# Nanobody design against a bacterial SnoaL-like domain-containing protein

Target, a bacterial SnoaL-like domain-containing protein: MLDAEKRALIERYVRAYNDFNVDAMLATLAPDIRFENYAGEQLTVDSDGIDAFRRLAEQAAAHFRQREQRLLSVSIGPKAALTRVAYRGVLAGPSGDYRSGTVIELEGTTEFTFASGLIAKIVDCS

Starting nanobody, numbered sequentially along its chain: QVQLQESGGGLVQAGGSLRLSCAASGRTFDINLVGWFRQAPGKEREFVAAILWNSGRTKYVDSVKGRFTISRDNSKNTVYLEMNSLKPEDTAVYYCGAVTIFGPGPSSKVVYNYWGQGTQVTVSS

Computed backbone of the complex, before any changes:
């Protein structure tokens, strides 16, 4: 893939995320997509395959009334891209110790790996 | 909502074993990860072990590797911490926590949004 194609694919994925459009997110992903999320060094979730990813994405979308990933930087390499992301989310309802409407803001990174013209692995770190 | 209940703590001699349980109830299908943490007096809460709800992958802090085993019983929505070869430095209040908030993206700042009440483990010399 060309660097411009990798960038375009990442931008489609992030736009779909921001639009709460799970189907559009999945359209950027390989059928065997691998996903991992880290909070610091702690692995918090992983998934294998498009069906497992859909379930997680639908859960996540349902937790927020507003959400946004804003790309701060994009660094594209031969097989992977590393992004820095500003995240903001507003909880749709209460969740554990957090009340409805709690605003979550953080910065983190996302590493995207590509195969066959699609995103094949996503590793989120915050 | 999710509720977590720890049990199985107690007093044990060094070299002994204990098995902690973390029973989850409520909307348990929302759980992505269960972790064990411990807090000794005057110290910060530290990570001990975690198990991913879907895949069953595990992670341990180095100081317990080979001595502690985390596992899950799918039929009981319960996570266990089997602690062997216990040392006095393992003495702490042990907490289980659960993660239900996440998304594709760095939204996991609120990683452990449910906590149990804690169970005391005391390892005597």
């Amino acid at each position: 893939m060309l660097d411009a194609e990798k960038r375009a694919l990442i931008e489609r994925y992030v736009r779909a995320y921001n639009d709460f459009n799970v189907d559009a997110m999945l359209a950027t992903l390989a059928p065997d997509i691998r996903f991992e999320n880290y909070a610091g060094e702690q692995l918090t979730v992983d998934s294998d395959g498009i069906d497992a990813f859909r379930r997680l994405a639908e859960q996540a979308a349902a937790h927020f009334r507003q959400r946004e990933q804003r790309l701060l930087s994009v660094s594209i390499g031969p097989k992977a891209a590393l992004t820095r992301v500003a995240y903001r989310g507003v909880l749709a309802g209460p969740s554990g110790d957090y009340r409805s409407g709690t605003v979550i803001e953080l910065e983190g990174t996302t590493e995207f790996t590509f195969a066959s013209g699609l995103i094949a692995k996503i590793v989120d770190c915050s | 909502q999710v509720q977590l209940q720890e049990s199985g703590g107690g007093l044990v001699q060094a070299g002994g074993s204990l098995r902690l349980s973390c029973a989850a109830s409520g909307r348990t299908f929302d759980i992505n990860l269960v972790g064990w943490f411990r807090q000794a007096p005057g110290k910060e809460r530290e990570f001990v072990a975690a198990i991913l709800w879907n895949s069953g992958r595990t992670k341990y802090v180095d100081s317990v590797k080979g001595r502690f085993t985390i596992s899950r019983d799918n039929s009981k929505n319960t996570v266990y911490l089997e602690m062997n070869s216990l040392k006095p430095e393992d003495t702490a209040v042990y907490y289980c926590g659960a993660v239900t908030i996440f998304g594709p993206g760095p939204s996991s700042k609120v990683v452990y949004n449910y906590w149990g009440q804690g169970t005391q483990v005391t390892v005597s010399s």

All structures and binding effects described here are predicted by computer, not measured at the bench.

## 1. T100N

T100N, in CDR3, leaves predicted affinity about the same, so the starting design remains the incumbent. Thr100's backbone hydrogen-bonds to target His63, whereas Asn100 bonds to target Ser95. Binder Asp30 takes over the His63 bond and binder Asn113 loses its bond to Ser95, so the polar contacts appear mostly to change hands.

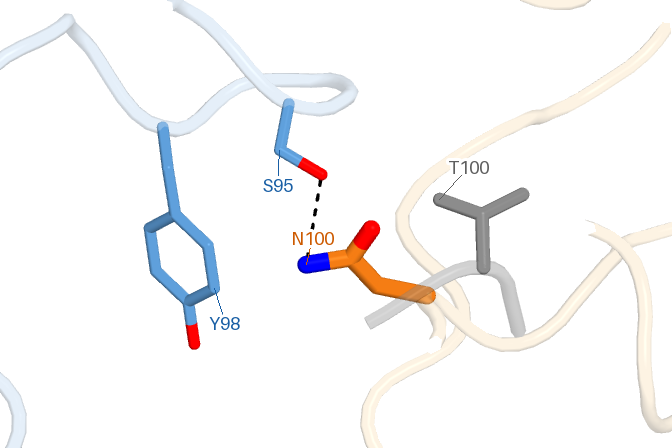
T100N near target Ser95 and Tyr98, with the old side chain gray, the new one orange and target residues blue. Throughout, dashed lines are the polar contacts of just the one model drawn; the text goes by what most predictions agree on, which may be fewer bonds.

## 2. T100A

With T100A, predicted affinity is essentially unchanged, and the incumbent stays. Ala100 has no lasting contact with the target, while binder Leu33 gains packing against target Gln42. The threonine side chain seems dispensable.

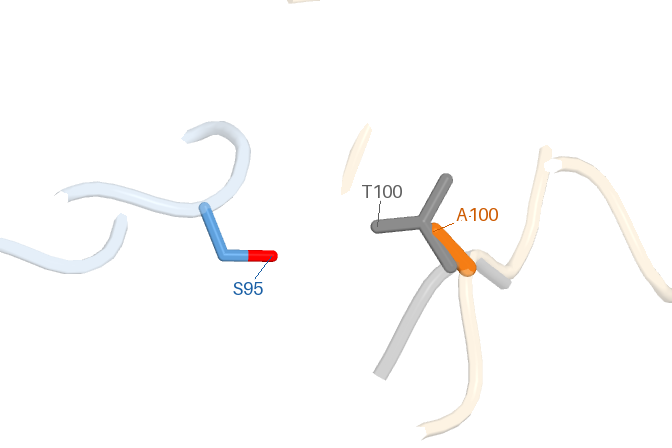
T100A beside target Ser95.

## 3. L52F/G105D

Predicted affinity is far lower for L52F/G105D, which is discarded. In the incumbent, Leu52 of CDR2 rests on target Leu43 and Thr44, and the backbone of Gly105 in CDR3 bonds to target Asp124. The variant cannot be placed reliably on the target, and the loss cannot be assigned to either swap alone.

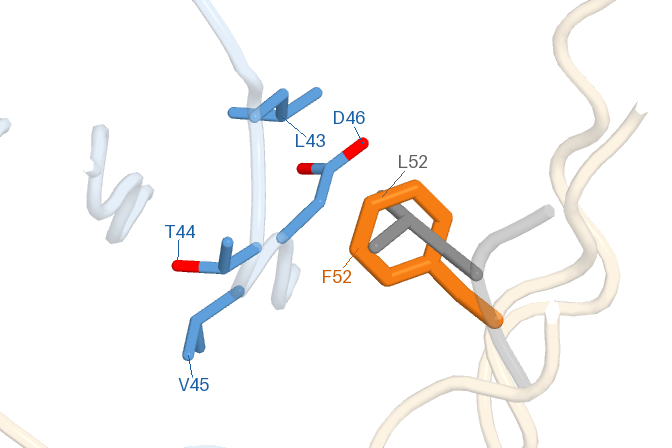
L52F with target Leu43, Thr44, Val45 and Asp46.

## 4. P104V

The CDR3 swap P104V makes little difference to predicted affinity and is not kept. Pro104 lies against target Phe35, Phe53 and Ala57, but Val104 holds no consistent contact. Proline may therefore be getting little out of this hydrophobic patch.

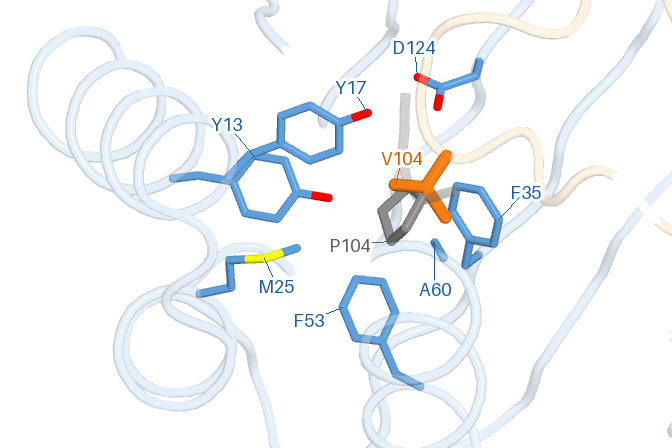
P104V with target residues including Phe35, Phe53 and Ala60.

## 5. P104L

P104L gives higher predicted affinity and becomes the incumbent. Leu104 keeps proline's contacts with target Phe35, Phe53 and Ala57, extends to Leu56 and Ala60, and hydrogen-bonds through its backbone to Tyr17. Longer than proline or valine, leucine probably buries more of this nonpolar surface.

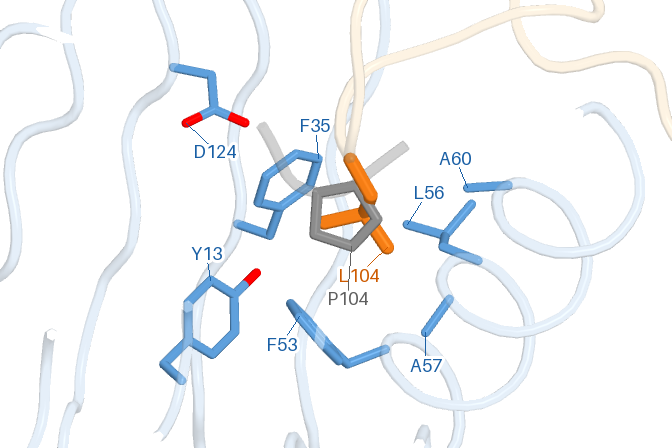
P104L among target residues including Phe35, Phe53, Leu56, Ala57 and Ala60.

## 6. N32D

N32D, in CDR1, is rejected with much lower predicted affinity. Asn32 sits against target Val45, and the aspartate variant has no dependable binding mode. The two side chains are similar in shape, so the likely cost is a negative charge next to a hydrophobic residue.

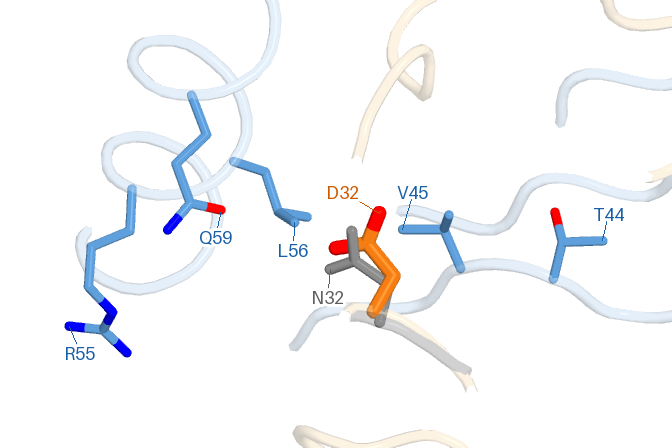
N32D near target Thr44, Val45, Arg55, Leu56 and Gln59.

## 7. I101N/V110A

Predicted affinity is lower with the CDR3 pair I101N/V110A, so the incumbent stands. Ile101 lies against target His63 and Ser95, whereas Asn101 hydrogen-bonds to Thr44. Val110 contacts target Tyr98, whereas Ala110 meets Gln42. Binder Ser107 also gains a bond to target Asn37. The new polar contacts may not repay the loss of nonpolar bulk, though the swaps cannot be judged separately.

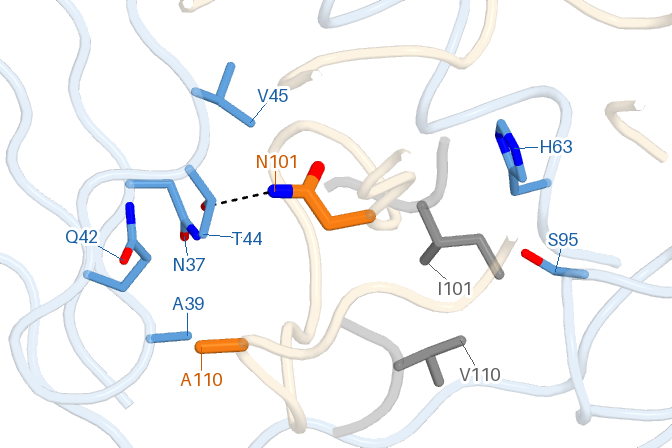
I101N/V110A with target residues including Gln42, Thr44, His63 and Ser95.

## 8. L33Y

For L33Y, in CDR1, predicted affinity is far lower, and the swap is dropped. Leu33 only grazes target Gln42, Leu43 and Thr44, yet tyrosine leaves the complex without a convincing arrangement. There may be no room for a ring beside this strand.

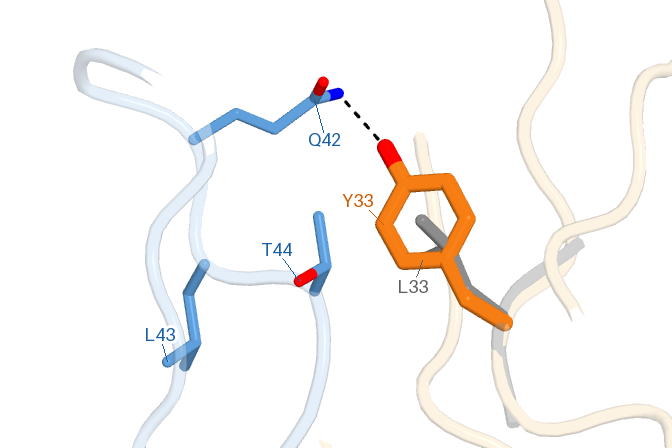
L33Y beside target Gln42, Leu43 and Thr44.

## 9. N54S

Predicted affinity holds roughly steady with N54S, in CDR2, and the incumbent is retained. Asn54 hydrogen-bonds to target Arg55, while the shorter Ser54 only brushes Asp46. That bond apparently adds little, as is common where water competes for polar groups.

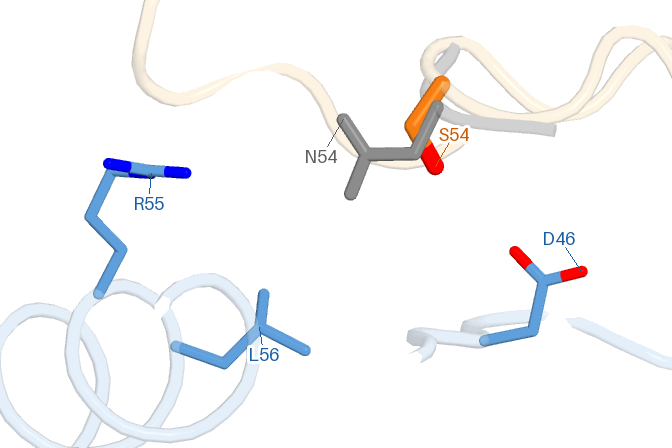
N54S near target Asp46, Arg55 and Leu56.

## 10. L52W

L52W has lower predicted affinity and is set aside. Leu52 covers target Leu43 and Thr44; Trp52 keeps Leu43 but trades Thr44 for Val45 and Asp46. Binder Tyr114 also loses its packing on target Ser95. The large ring may fit this strand less well and nudge the nanobody out of position.

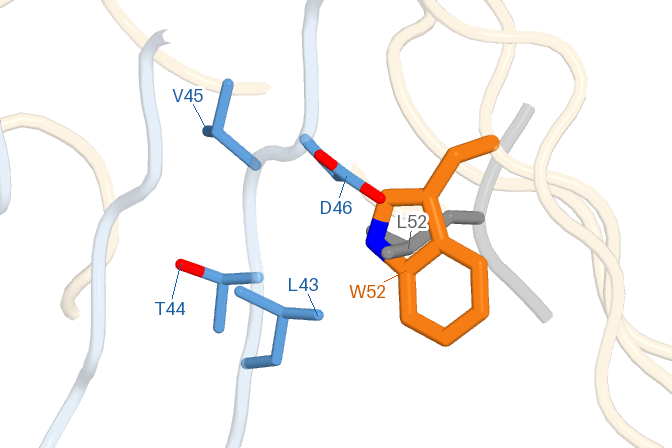
L52W against target Leu43, Thr44, Val45 and Asp46.

## 11. N113V

With N113V, late in CDR3, predicted affinity is lower, leaving the incumbent in place. Asn113 hydrogen-bonds to target Ser95, but Val113 only skims Ser95, Gly96 and Asp97. This loop seems to suit a polar partner. The bond may not be the whole explanation, since variant 1 lost it without penalty, albeit with Asn100 bonding to Ser95 instead.

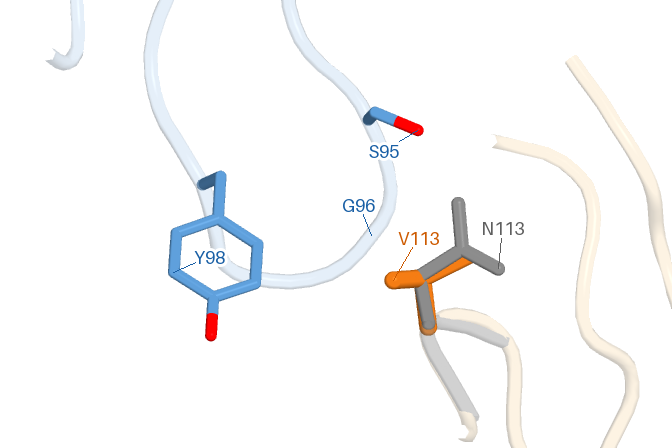
N113V near target Ser95, Gly96 and Tyr98.

## 12. A50V

The CDR2 swap A50V yields lower predicted affinity and is not adopted. Ala50 has no regular target contact, and Val50 makes only a glancing one with Gln42. Binder Leu52 and Arg57 gain packing on target Val45 and Asp46 respectively, while binder Tyr114 loses it on target Ser95. These changes do not clearly explain the drop.

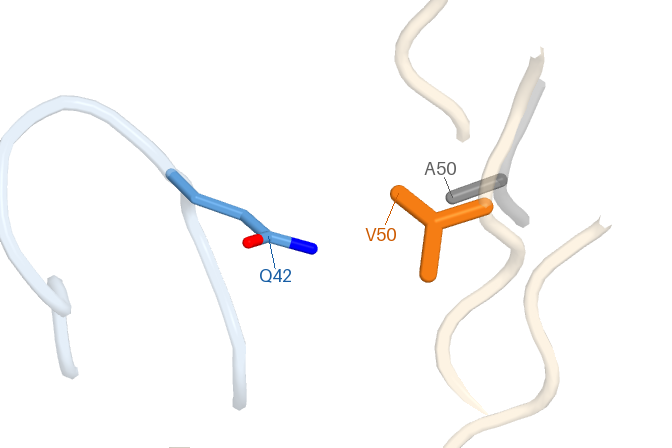
A50V near target Gln42.

## 13. L52I/I101T

Predicted affinity is much lower for L52I/I101T, so neither swap is kept. The incumbent has Leu52 on target Leu43 and Thr44, and Ile101 on target His63 and Ser95; the variant finds no trustworthy placement. Altered branching at 52, a smaller and more polar residue at 101, or both could be responsible.

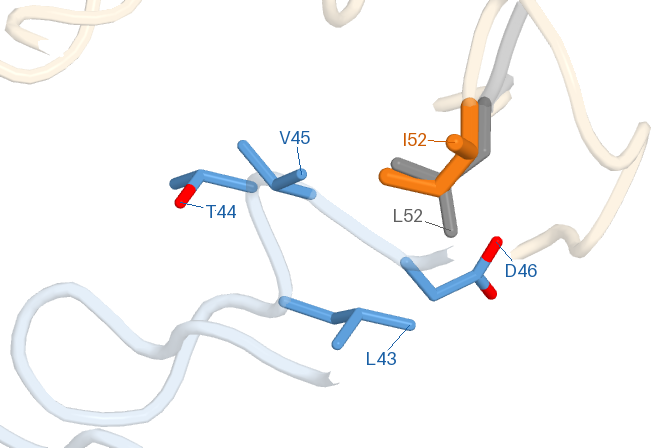
L52I with target Leu43, Thr44, Val45 and Asp46.

## 14. G105D/P106R

G105D/P106R, in CDR3, has far higher predicted affinity and takes over as the incumbent, with Leu104 retained. Before the swaps, Gly105 has no persistent contact and Pro106 simply rests on target Leu106.

Asp105 now forms a salt bridge with target Arg67, hydrogen-bonds to Tyr17 and lies against Ala60 and Phe64. Arg106 forms a salt bridge with target Asp124 and packs along Val85, Tyr87 and Leu106. It also hydrogen-bonds to target Gln69, Thr110 and Ser126 and to the backbone of Thr109 and Cys125. The backbones of binder Phe102, Gly103 and Asp105 gain bonds to target Asn37, while binder Tyr114 loses its packing on target Ser95 and Gly96.

Each new charge meets an opposite charge and hydrogen-bond partners, which plausibly offsets the cost of shedding water. The credit belongs to the pair, as neither swap is tested alone. G105D also appears in variant 3, so its value may depend on the accompanying residues.

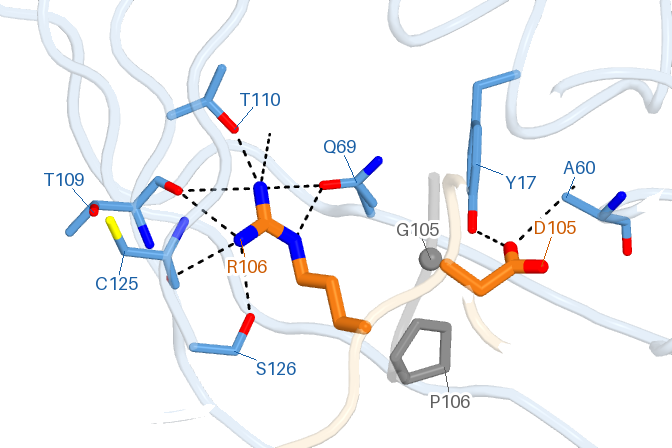
G105D/P106R with target Tyr17, Ala60, Gln69, Thr109, Thr110, Cys125 and Ser126.

## 15. S107H

S107H, in CDR3, makes predicted affinity far lower and is rejected. Ser107 has only light contacts, including target Tyr38 and Ala39, while His107 hydrogen-bonds to Asn37 and Thr44. However, binder Phe102, Gly103 and Asp105 all lose their backbone bonds to target Asn37. The bulkier ring appears to gain its own bonds at the expense of those anchoring the loop.

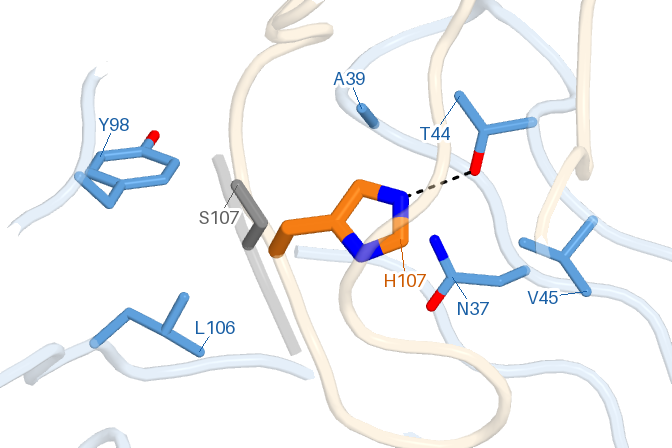
S107H with target residues including Asn37, Ala39 and Thr44.

## 16. T100Q/Y112R

The CDR3 pair T100Q/Y112R is discarded, its predicted affinity being much lower. Thr100's backbone bonds to target Gln59 in the incumbent, but Gln100 has no stable contact, nor does residue 112 before or after. The nanobody shifts on the target, and binder Asp30 and Asn32 lose their contacts with target Gln59 and Val45. Binder Arg57 exchanges its salt bridge to target Glu36 for one to Asp48 and approaches the like-charged Arg34. Either swap may act indirectly by reshaping CDR3.

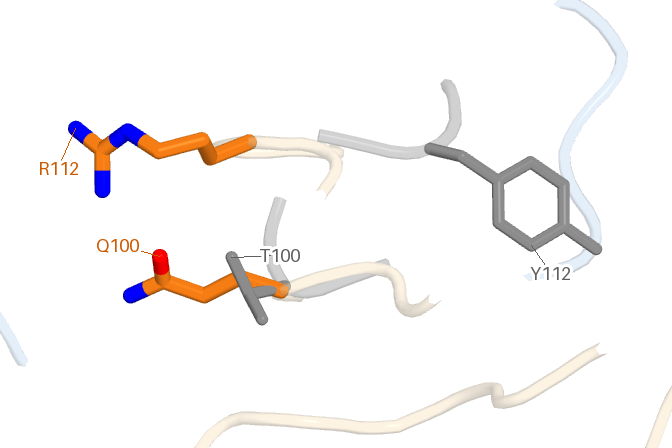
T100Q/Y112R with the old binder overlaid on the new pose and no target residue close enough to draw.

## 17. S108E

Predicted affinity is higher with the CDR3 swap S108E, making this variant the incumbent. Ser108 only grazes target Ala39, Gly40, Leu106 and Ser126. Glu108 packs against Leu106 and makes a backbone-to-backbone hydrogen bond with Gly40, while binder Lys59 gains contact with target Gln42. No salt bridge appears, so the gain probably comes from a longer side chain and a better-seated loop.

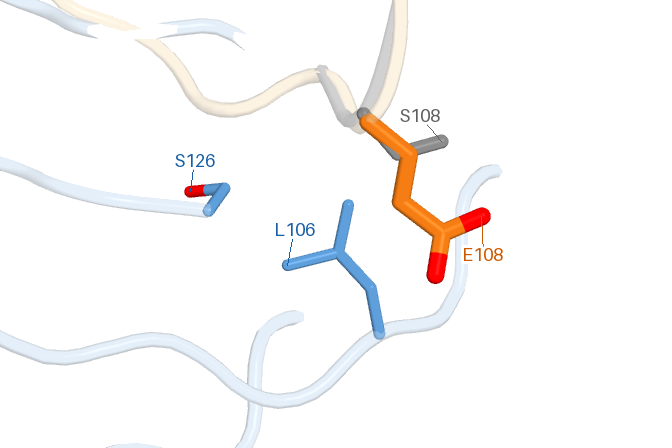
S108E beside target Leu106 and Ser126.

## Final design and what the target favors

The best design carries P104L/G105D/P106R/S108E. Its predicted affinity is far higher than that of the starting nanobody, and its interface is modelled with confidence.

Final sequence: QVQLQESGGGLVQAGGSLRLSCAASGRTFDINLVGWFRQAPGKEREFVAAILWNSGRTKYVDSVKGRFTISRDNSKNTVYLEMNSLKPEDTAVYYCGAVTIFGLDRSEKVVYNYWGQGTQVTVSS

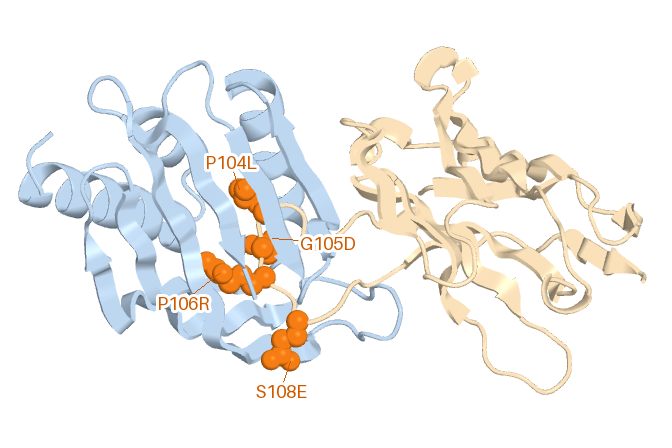
The final complex, with the target pale blue, the binder pale orange and side chains that differ from the start as orange spheres.

The predictions favor an interface centered on CDR3. Binder position 104 suits leucine, which spans the hydrophobic patch around target Phe35, Phe53 and Leu56. Aspartate at 105 and arginine at 106 are favored together, facing target Arg67 and Asp124. Glutamate at 108 adds packing on target Leu106, while a small residue at 107 appears to preserve the loop's backbone bonds to target Asn37.

Around this core, the predictions favor keeping neutral Asn32 against target Val45, Leu52 on target Leu43 and Thr44, and polar Asn113 at target Ser95. Binder Arg57 supplies salt bridges to target Glu36 and Asp46. Ile101 is worth retaining, though it is only ever swapped alongside another residue.

Position 54 tolerates serine, and 100 tolerates alanine or asparagine. The predictions disfavor a negative charge at 32 and added bulk at 33, 50, 52 or 107, even where the larger side chain makes new contacts.